# Side-chain edits in a minibinder against a sigma-70 family sigma factor

The target was a sigma-70 family RNA polymerase sigma factor from Gammaproteobacteria, possibly one domain of the full protein. Sigma factors direct bacterial RNA polymerase to promoters.

Target sequence: MRERSDEELMAEWAAGGLQAFEALYARYRNPLYRYILRLCGNEATANDLYQGSWEKIIKARRRYRPHAPFRAWMYRIAHNHVMDHFRRARPETNLPTERLRDESAGPDERLERSGREARLRAAVDELPAKQRDALLLKLDAGLDLATIADVLGVNRETAKSRIRYAVARLKQQLEEPAG

The site was a mostly helical surface mixing nonpolar and charged side chains, and the binder was a helical protein of 72 residues.

Starting binder sequence: PKKRKIKAYKKVKKLLEKAIKESKGKFKKKYKKILKQLEDAFKRVKNPMDFIQIAYAFYVNYEDVKEEEAAR

Folding the sequences together gives this model.
């Protein structure tokens, strides 16, 4: 049986089909939380921004047009909500998230697999914030380069460069075992 | 969190019950359908924060119906 596309579910939801929203929510609750948590580095802040992001997504549903993939539209709303928070919360960023490492306690993040996976997560957390955001939009959100550039508000070359540098840093971390 | 789940449920349910009482025809049927779905989700969705987001979506759908009804 074929799974319905995001766009099919959005059409049903726009027509008043609330079970379609439940399906979209179930599909994206974990990856969206993971994106926000890894961008924030702090569970309390991530939880608040996650819930506010869903509220904004739900409020904005009438403005969705099928010209853009739903995933791109959804992550743009979430990204903007997170960025608005950081612009306003400068005093609350006395503990920069780039230096803090939180184990995820989101809806379904409960498994540590190996030392290599732990090192990869640590390396991601240590990336400069703009490189980390670009990388997460590619890996966790699954967006193409043009969409990533649009979400970030930069040209394609800048987005490409951020991803390239992020990947290069991760490769270096994986080639040098921790002592 | 369980307390917030119950509060969200009761708030949206109360709005729908009032709309059902005050509406006629196709709009009454639309409100009744939303209420049934809300009651089913309340039983099914165990995580309180997940339910709160779902209830908010039902509230937005209720507002859409209310706006359509008022535009007649």
């Amino acid at each position: 049986m074929r799974e319905r596309s995001d766009e099919e579910l959005m059409a049903e939801w726009a027509a008043g089909g609330l079970q379609a929203f439940e399906a979209l929510y179930a599909r994206y609750r974990n990856p969206l939380y993971r994106y926000i948590l890894r961008l924030c580095g702090n569970e309390a802040t991530a939880n608040d921004l996650y819930q506010g992001s869903w509220e904004k997504i739900i409020k904005a549903r009438r403005r969705y047009r099928p010209h853009a993939p739903f995933r791109a539209w959804m992550y743009r709303i979430a990204h903007n909500h997170v960025m608005d928070h950081f612009r306003r919360a400068r005093p609350e960023t006395n503990l920069p998230t780039e230096r803090l490492r939180d184990e995820s306690a989101g809806p379904d993040e409960r498994l540590e697999r190996s030392g290599r996976e732990a090192r990869l997560r640590a390396a991601v957390d240590e990336l400069p914030a703009k490189q980390r955001d670009a990388l997460l939009l590619k890996l966790d959100a699954g967006l193409d380069l043009a969409t990533i550039a649009d979400v970030l508000g930069v040209n394609r070359e800048t987005a490409k460069s951020r991803i390239r540098y992020a990947v290069a840093r991760l490769k270096q971390q994986l080639e040098e075992p921790a002592g | 969190p369980k307390k917030r789940k119950i509060k969200a449920y009761k708030k949206v349910k109360k709005l729908l019950e009032k709309a059902i009482k005050e509406s006629k025809g196709k709009f009454k049927k639309k409100y009744k359908k939303i209420l049934k779905q809300l009651e089913d989700a309340f039983k099914r969705v165990k995580n309180p924060m997940d339910f709160i987001q779902i209830a908010y979506a039902f509230y937005v759908n209720y507002e859409d119906v209310k706006e359509e009804e008022a535009a007649r």

The target offered Leu18, Phe21, Tyr25, Trp54 and Ile58 for hydrophobic packing, alongside acidic Glu22 and Glu55 and basic Arg29, Lys59, Arg61 and Arg62. The starting binder faced them with its third helix and part of its second.

All structures and effects on binding described here were computed, and none was tested by experiment. Each step edited the best binder so far, called the reference, and was compared with it, beginning with the starting design.

1. Ile54Lys and Glu67Trp changed the binder's third helix, where Ile54 had rested against target Glu22 and Glu67 had formed a salt bridge with target Arg62. The variant ranked far lower. Lys54 touched target Phe21 and paired with Glu22, while Trp67 found no steady partner. Partly burying a lysine may have cost more than its salt bridge repaid, although the effects of the two edits could not be separated.

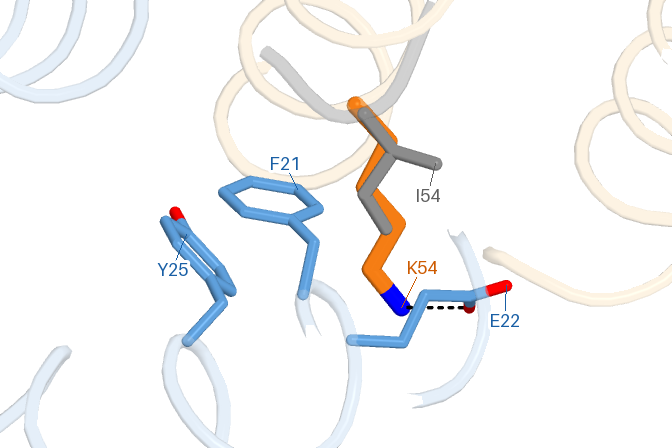
Ile54Lys is shown with the old side chain in gray, the new one in orange, and target Phe21, Glu22 and Tyr25 in blue. In every panel, a dashed line is a polar contact in that particular model; the description keeps to bonds found in a majority of the models.

2. Ala57Val enlarged a third-helix residue that sat against target Phe21 and Ile58. Computed binding went down. Valine kept those neighbors, but binder Gln37 and Asn61 lost contact with target Leu18, and binder Glu67 lost its salt bridge to target Arg62. The branched side chain probably needed more room than was available, disturbing the fit elsewhere.

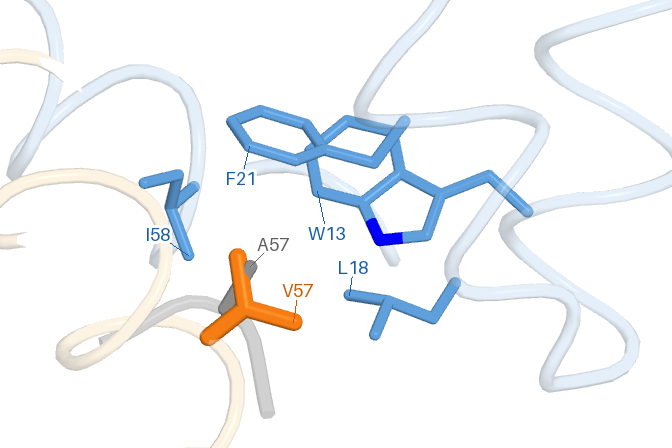
Ala57Val is shown with target Trp13, Leu18, Phe21 and Ile58.

3. Arg72Gln removed a positive charge from the binder's C-terminal residue, which had no lasting contact with the target. The ranking was essentially unchanged, and the edit was not kept. Glutamine made no lasting contact either, so this position probably lay too far from the interface to matter.

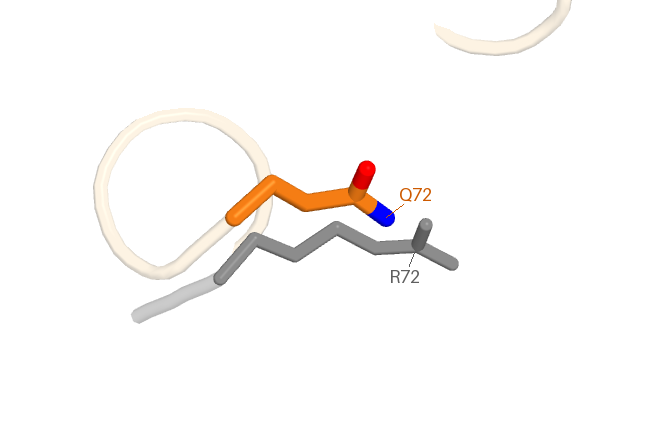
Arg72Gln is shown with no target residue close enough to be drawn.

4. Ser replaced an acidic third-helix residue in Asp64Ser, at a position that had formed salt bridges with target Arg61 and Arg62. The variant was predicted to bind about as well as the reference, which stayed in place. Serine hydrogen-bonded to target Arg61, while binder Val60 and Glu67 lost their contacts with the target arginines. Exposed ion pairs compete with water, which may explain why these were dispensable.

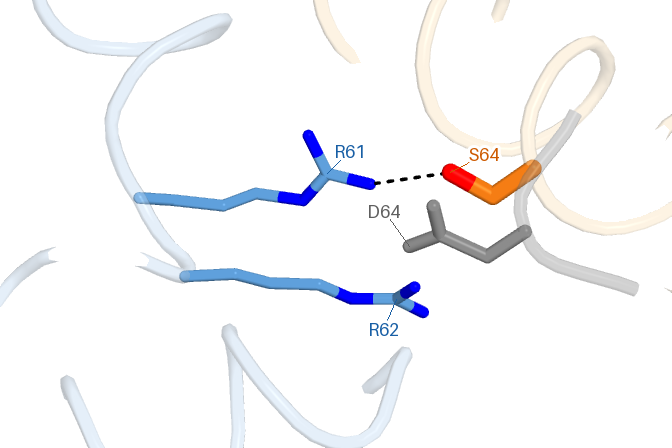
Asp64Ser is shown beside target Arg61 and Arg62.

5. Met49Ser and Ala57Met were combined on the third helix. Met49 had lain against target Gln51, and Ala57 against target Phe21 and Ile58. The calculation strongly disfavored the pair. The binder shifted on the target, with Ser49 hydrogen-bonding to the backbone of target Gly106 and Met57 adding target Leu18 to its neighbors. Binder Val60, Asn61 and Glu67 lost contacts. Crowding at position 57 may have driven the shift, though removing Met49 could also have contributed.

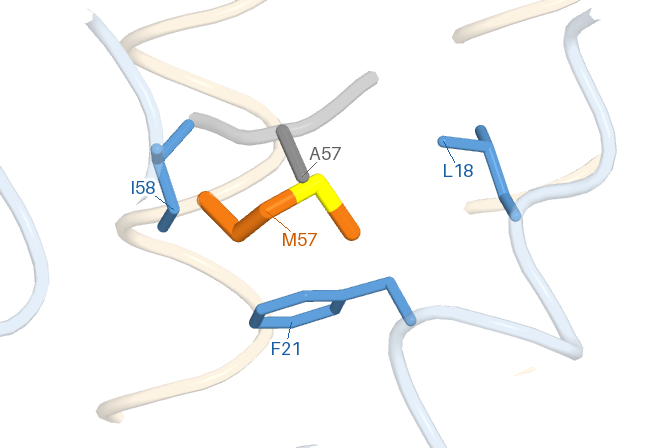
Ala57Met is shown with target Leu18, Phe21 and Ile58.

6. Ala41Ser was paired with Ala57Val. Ala41, on the binder's second helix, had only grazed target Glu22, while Ala57 had met target Phe21 and Ile58. This design ranked lower. Ser41 gained a hydrogen bond to target Glu22, and Val57 also reached target Leu18. However, binder Asp50 lost its hydrogen bond to target Tyr25, and binder Val60 and Asn61 lost packing. Since Ala57Val alone had also ranked lower, valine was the likelier cause.

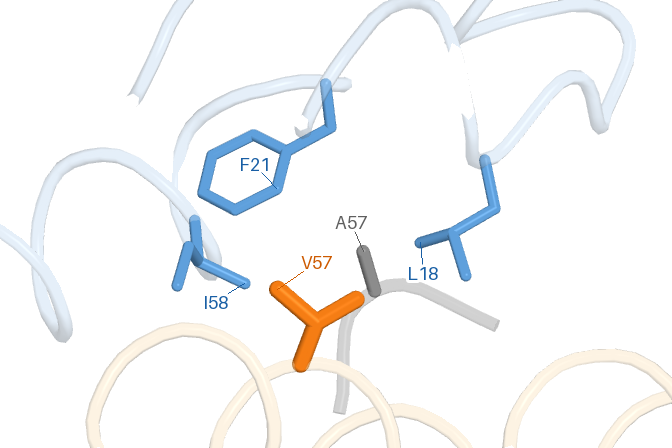
Ala57Val is shown among target Leu18, Phe21 and Ile58.

7. Arg44Asp and Ile54Gln altered the surroundings of target Glu22, which had paired with binder Arg44 on the second helix and leaned on binder Ile54 on the third. The variant was predicted to bind far more weakly. It could not be placed reliably on the target, leaving its contacts unknown. An aspartate near Glu22 could have been repelled, and glutamine offered less nonpolar surface than isoleucine, so either edit might have been responsible.

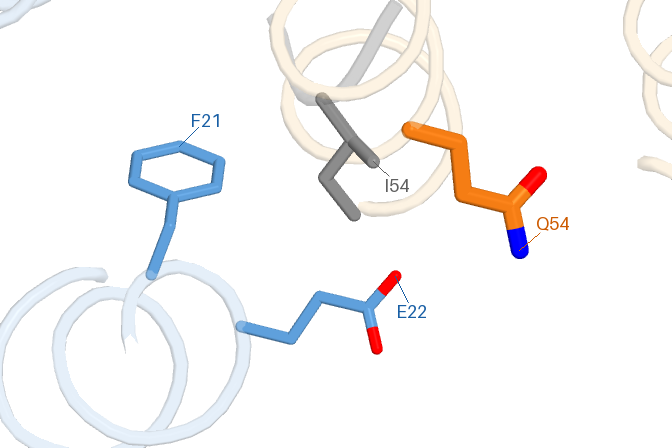
Ile54Gln is shown near target Phe21 and Glu22.

8. Asp50Tyr and Val60Gln both fell on the third helix. Asp50 had packed against and hydrogen-bonded to target Tyr25 while pairing with Arg29, and Val60 had touched target Ile58 and Arg61. Computed binding went down sharply. No trustworthy arrangement of the complex emerged. Losing the aspartate's polar network was a plausible cause, but making position 60 polar may have added to it.

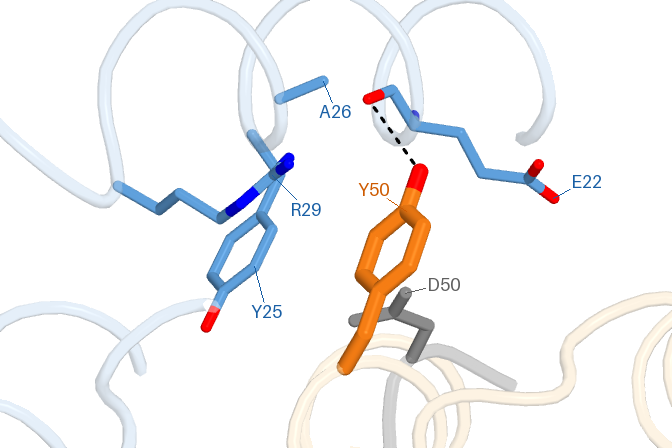
Asp50Tyr is shown with target Glu22, Tyr25, Ala26 and Arg29.

9. Ala57Ile placed a larger hydrophobic side chain where the binder's alanine had met target Phe21 and Ile58. The design ranked far below the reference. Its position on the target was uncertain, so no new contacts could be assigned. Isoleucine is one carbon larger than valine and brought a greater penalty, suggesting that space mattered more here than hydrophobicity.

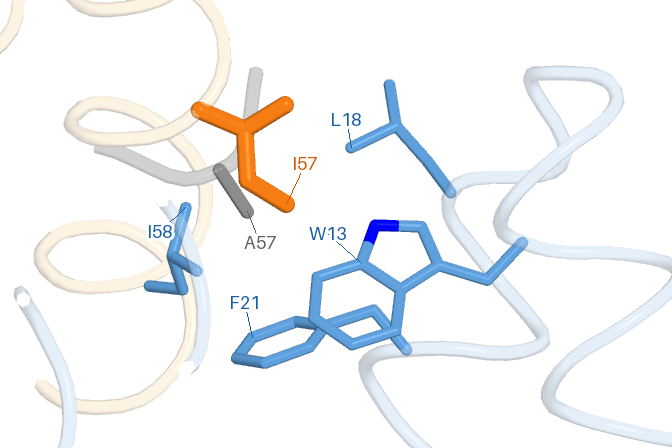
Ala57Ile is shown with target Trp13, Leu18, Phe21 and Ile58.

10. Gln37Arg and Asp64His replaced a second-helix residue lying against target Leu18 and the aspartate paired with target Arg61 and Arg62. The combination was predicted to bind much worse. Arg37 still touched target Leu18, and His64 hydrogen-bonded to the target arginines and packed against Arg62, while binder Val60 lost contact with target Arg61. These modest changes did not explain so large a drop.

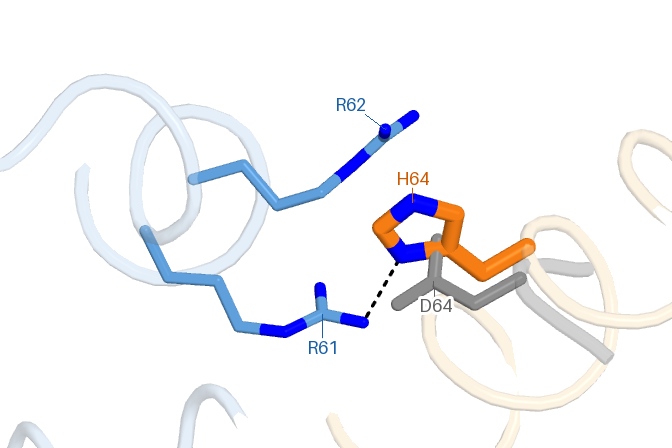
Asp64His is shown beside target Arg61 and Arg62.

11. Asp50Gln and Glu67Lys made the third helix less acidic. Asp50 had engaged target Tyr25 and Arg29, and Glu67 had paired with target Arg62. The calculation disfavored this variant. Gln50 stayed against target Tyr25 but formed neither the hydrogen bond nor the salt bridge, and Lys67 had no stable partner. The missing carboxylate at position 50 probably mattered, though a lysine near the target's arginines may also have been unfavorable.

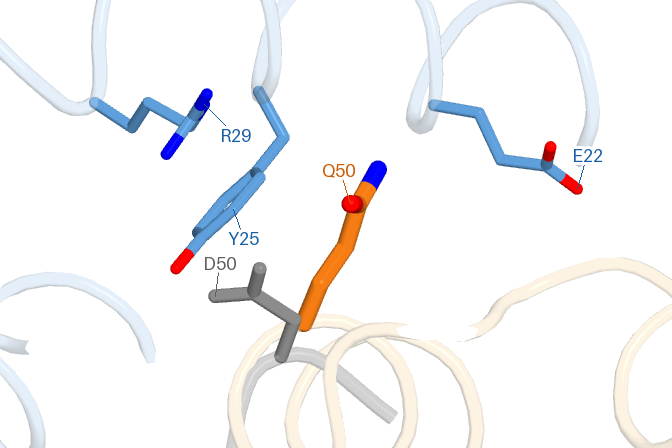
Asp50Gln is shown with target Glu22, Tyr25 and Arg29.

12. Ala41Arg lengthened a second-helix residue that had just brushed target Glu22, and Phe58Val shortened a third-helix residue resting on target Leu18. The design was predicted to bind far more tightly and became the reference, carrying both edits forward. Arg41 lay along target Leu18 and took over the salt bridge to target Glu22 from binder Arg44, while Val58 still touched target Leu18. Binder Arg4 gained a hydrogen bond to target Gln51, binder Asn61 moved its packing from target Leu18 to Gly16, and binder Glu67 lost its salt bridge. Arginine's nonpolar stem and charged tip seemed well suited to a leucine beside a glutamate, and valine may have made room, but neither edit was tested alone.

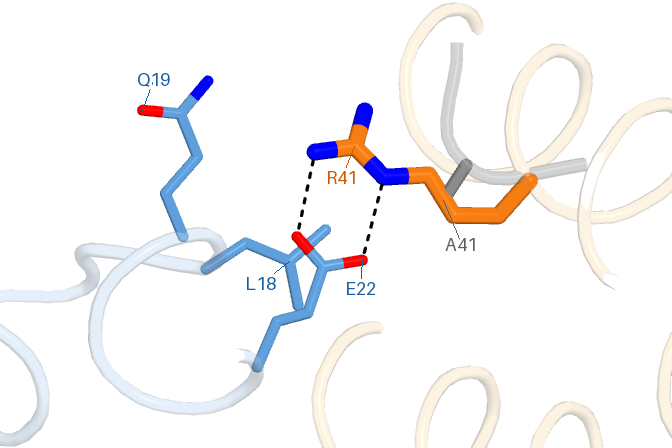
Ala41Arg is shown with target Leu18, Gln19 and Glu22.

13. Arg41Leu and Tyr56Asp replaced the arginine that spanned target Leu18 and Glu22 and a third-helix tyrosine lying across target Glu55 and Ile58. The variant ranked lower than the new reference. Leu41 scarcely reached target Glu22, and Asp56 put a negative charge near target Glu55. Binder Arg44 regained its salt bridge, and binder Ile54 added packing against target Phe21 and Tyr25. Charge repulsion and the loss of the arginine and tyrosine contacts likely outweighed those gains.

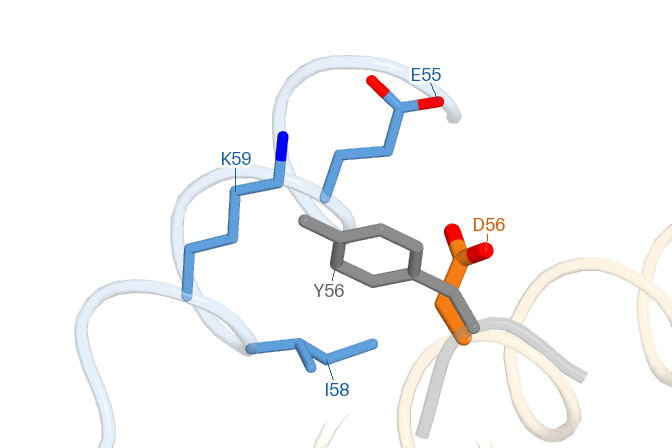
Tyr56Asp is shown with target Glu55, Ile58 and Lys59.

14. Gln37Tyr introduced an aromatic ring where the binder's glutamine had touched target Leu18. Computed binding stayed about level, and the edit was not retained. Tyr37 packed against target Leu18 and Gln19 and hydrogen-bonded to target Glu22 and the Leu18 backbone. Binder Asn61 regained contact with that leucine, but binder Arg41 lost it. The tyrosine may have competed for surface that was already well used.

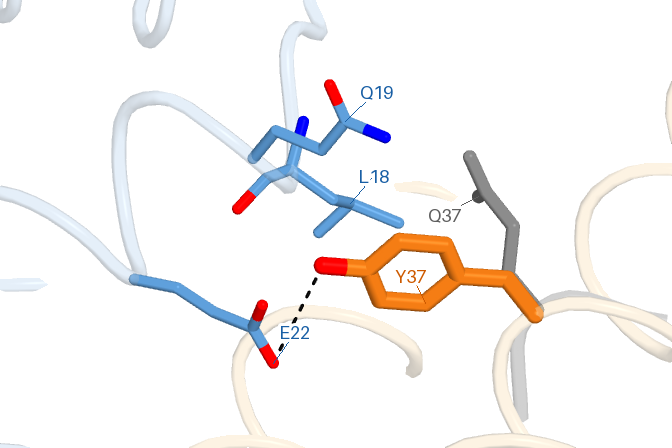
Gln37Tyr is shown near target Leu18, Gln19 and Glu22.

15. Met49Leu and Asp64Met changed widely separated parts of the third helix. In this reference, Met49 lay against target Tyr50, and Asp64 paired with target Arg61 and Arg62. The variant was strongly disfavored by the calculation. No dependable binding geometry was found, so contacts could not explain the result. Serine had been tolerated at position 64, which pointed less to lost charge than to leucine's branched shape or to a nonpolar methionine beside the arginines.

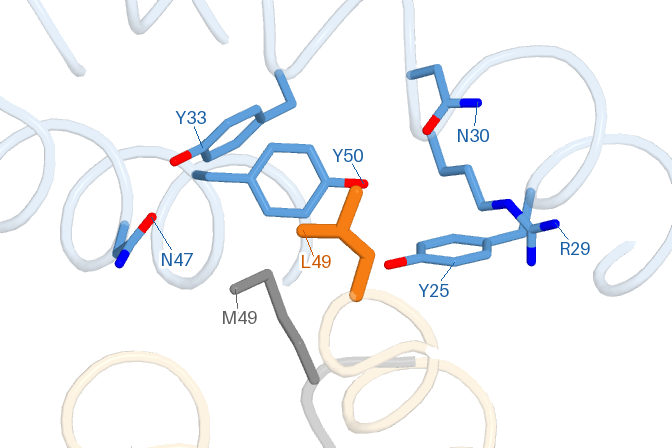
Met49Leu is shown with target Tyr25, Arg29, Asn30, Tyr33, Asn47 and Tyr50.

16. Asp50Glu added one methylene to the binder residue that sat against target Tyr25 and Arg29, hydrogen-bonding to the former and pairing with the latter. The design was predicted to bind more weakly. Glu50 kept the salt bridge and still touched target Tyr25, but the hydrogen bond disappeared and contacts around target Gln51 rearranged. With charge unchanged, aspartate's shorter reach probably positioned the carboxylate better.

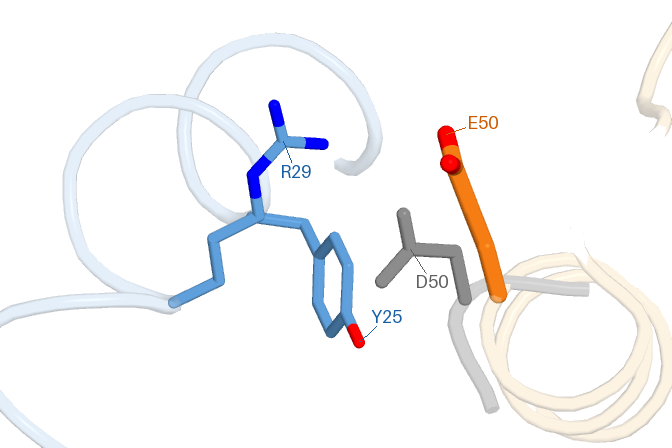
Asp50Glu is shown beside target Tyr25 and Arg29.

17. Gln53Leu exchanged a polar side chain for a nonpolar one where the third helix met target Tyr25, Gln51 and Trp54. Computed binding went up, and this design became the reference. Leu53 kept the same neighbors, and binder Met49 gained contact with target Gln51. Leucine, similar in size to glutamine, probably suited the aromatic surface because it could pack there without stripping water from an amide.

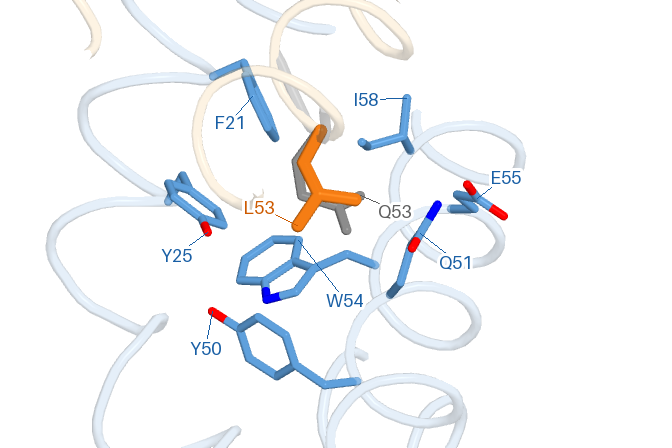
Gln53Leu is shown with target residues including Phe21, Tyr25, Gln51 and Trp54.

18. Val60Glu introduced a negative charge where the binder's valine had rested on target Ile58 and Arg61. The variant ranked about level with the reference, and valine was kept. Glu60 preserved the contact with target Ile58 and formed a salt bridge with Arg61. That attraction may have been offset by the cost of partly removing the carboxylate from water.

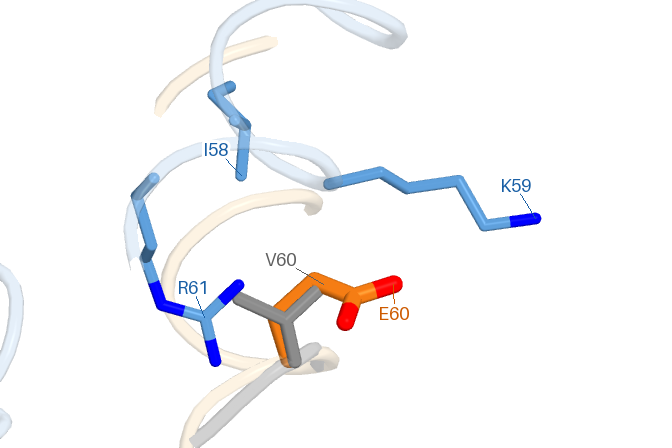
Val60Glu is shown with target Ile58, Lys59 and Arg61.

The best design overall came from step 17 and carried Ala41Arg, Gln53Leu and Phe58Val. It ranked far higher than the starting design, and its interface was predicted with confidence.

Final binder sequence: PKKRKIKAYKKVKKLLEKAIKESKGKFKKKYKKILKQLEDRFKRVKNPMDFILIAYAVYVNYEDVKEEEAAR

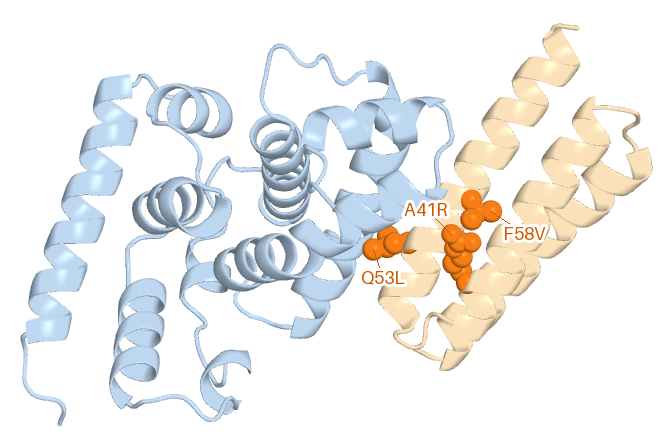
The whole final complex is shown with the target in pale blue, the binder in pale orange, and side chains that differ from the start as orange spheres.

Against this target, the predictions favored a closely fitted, largely nonpolar face on the binder's third helix. Leucine at position 53 suited target Tyr25 and Trp54, while position 57 did best as alanine against target Phe21 and Ile58. Binder Met49, Ile54 and Tyr56 supplied the surrounding packing, although they were only ever replaced in paired edits. Among polar contacts, the calculation favored a short aspartate at position 50 for target Tyr25 and Arg29. It also favored arginine at 41, spanning target Leu18 and Glu22, in combination with valine at 58.

Binder positions 37, 60 and 64 each tolerated a single edit without a clear gain, so an extra hydrogen bond or salt bridge did not by itself raise predicted affinity. The predictions argued against enlarging position 57 or lengthening the acid at 50. With less certainty, because the evidence came from paired edits, they also argued against removing that acid, making position 54 polar, or placing negative charges beside target Glu22 and Glu55.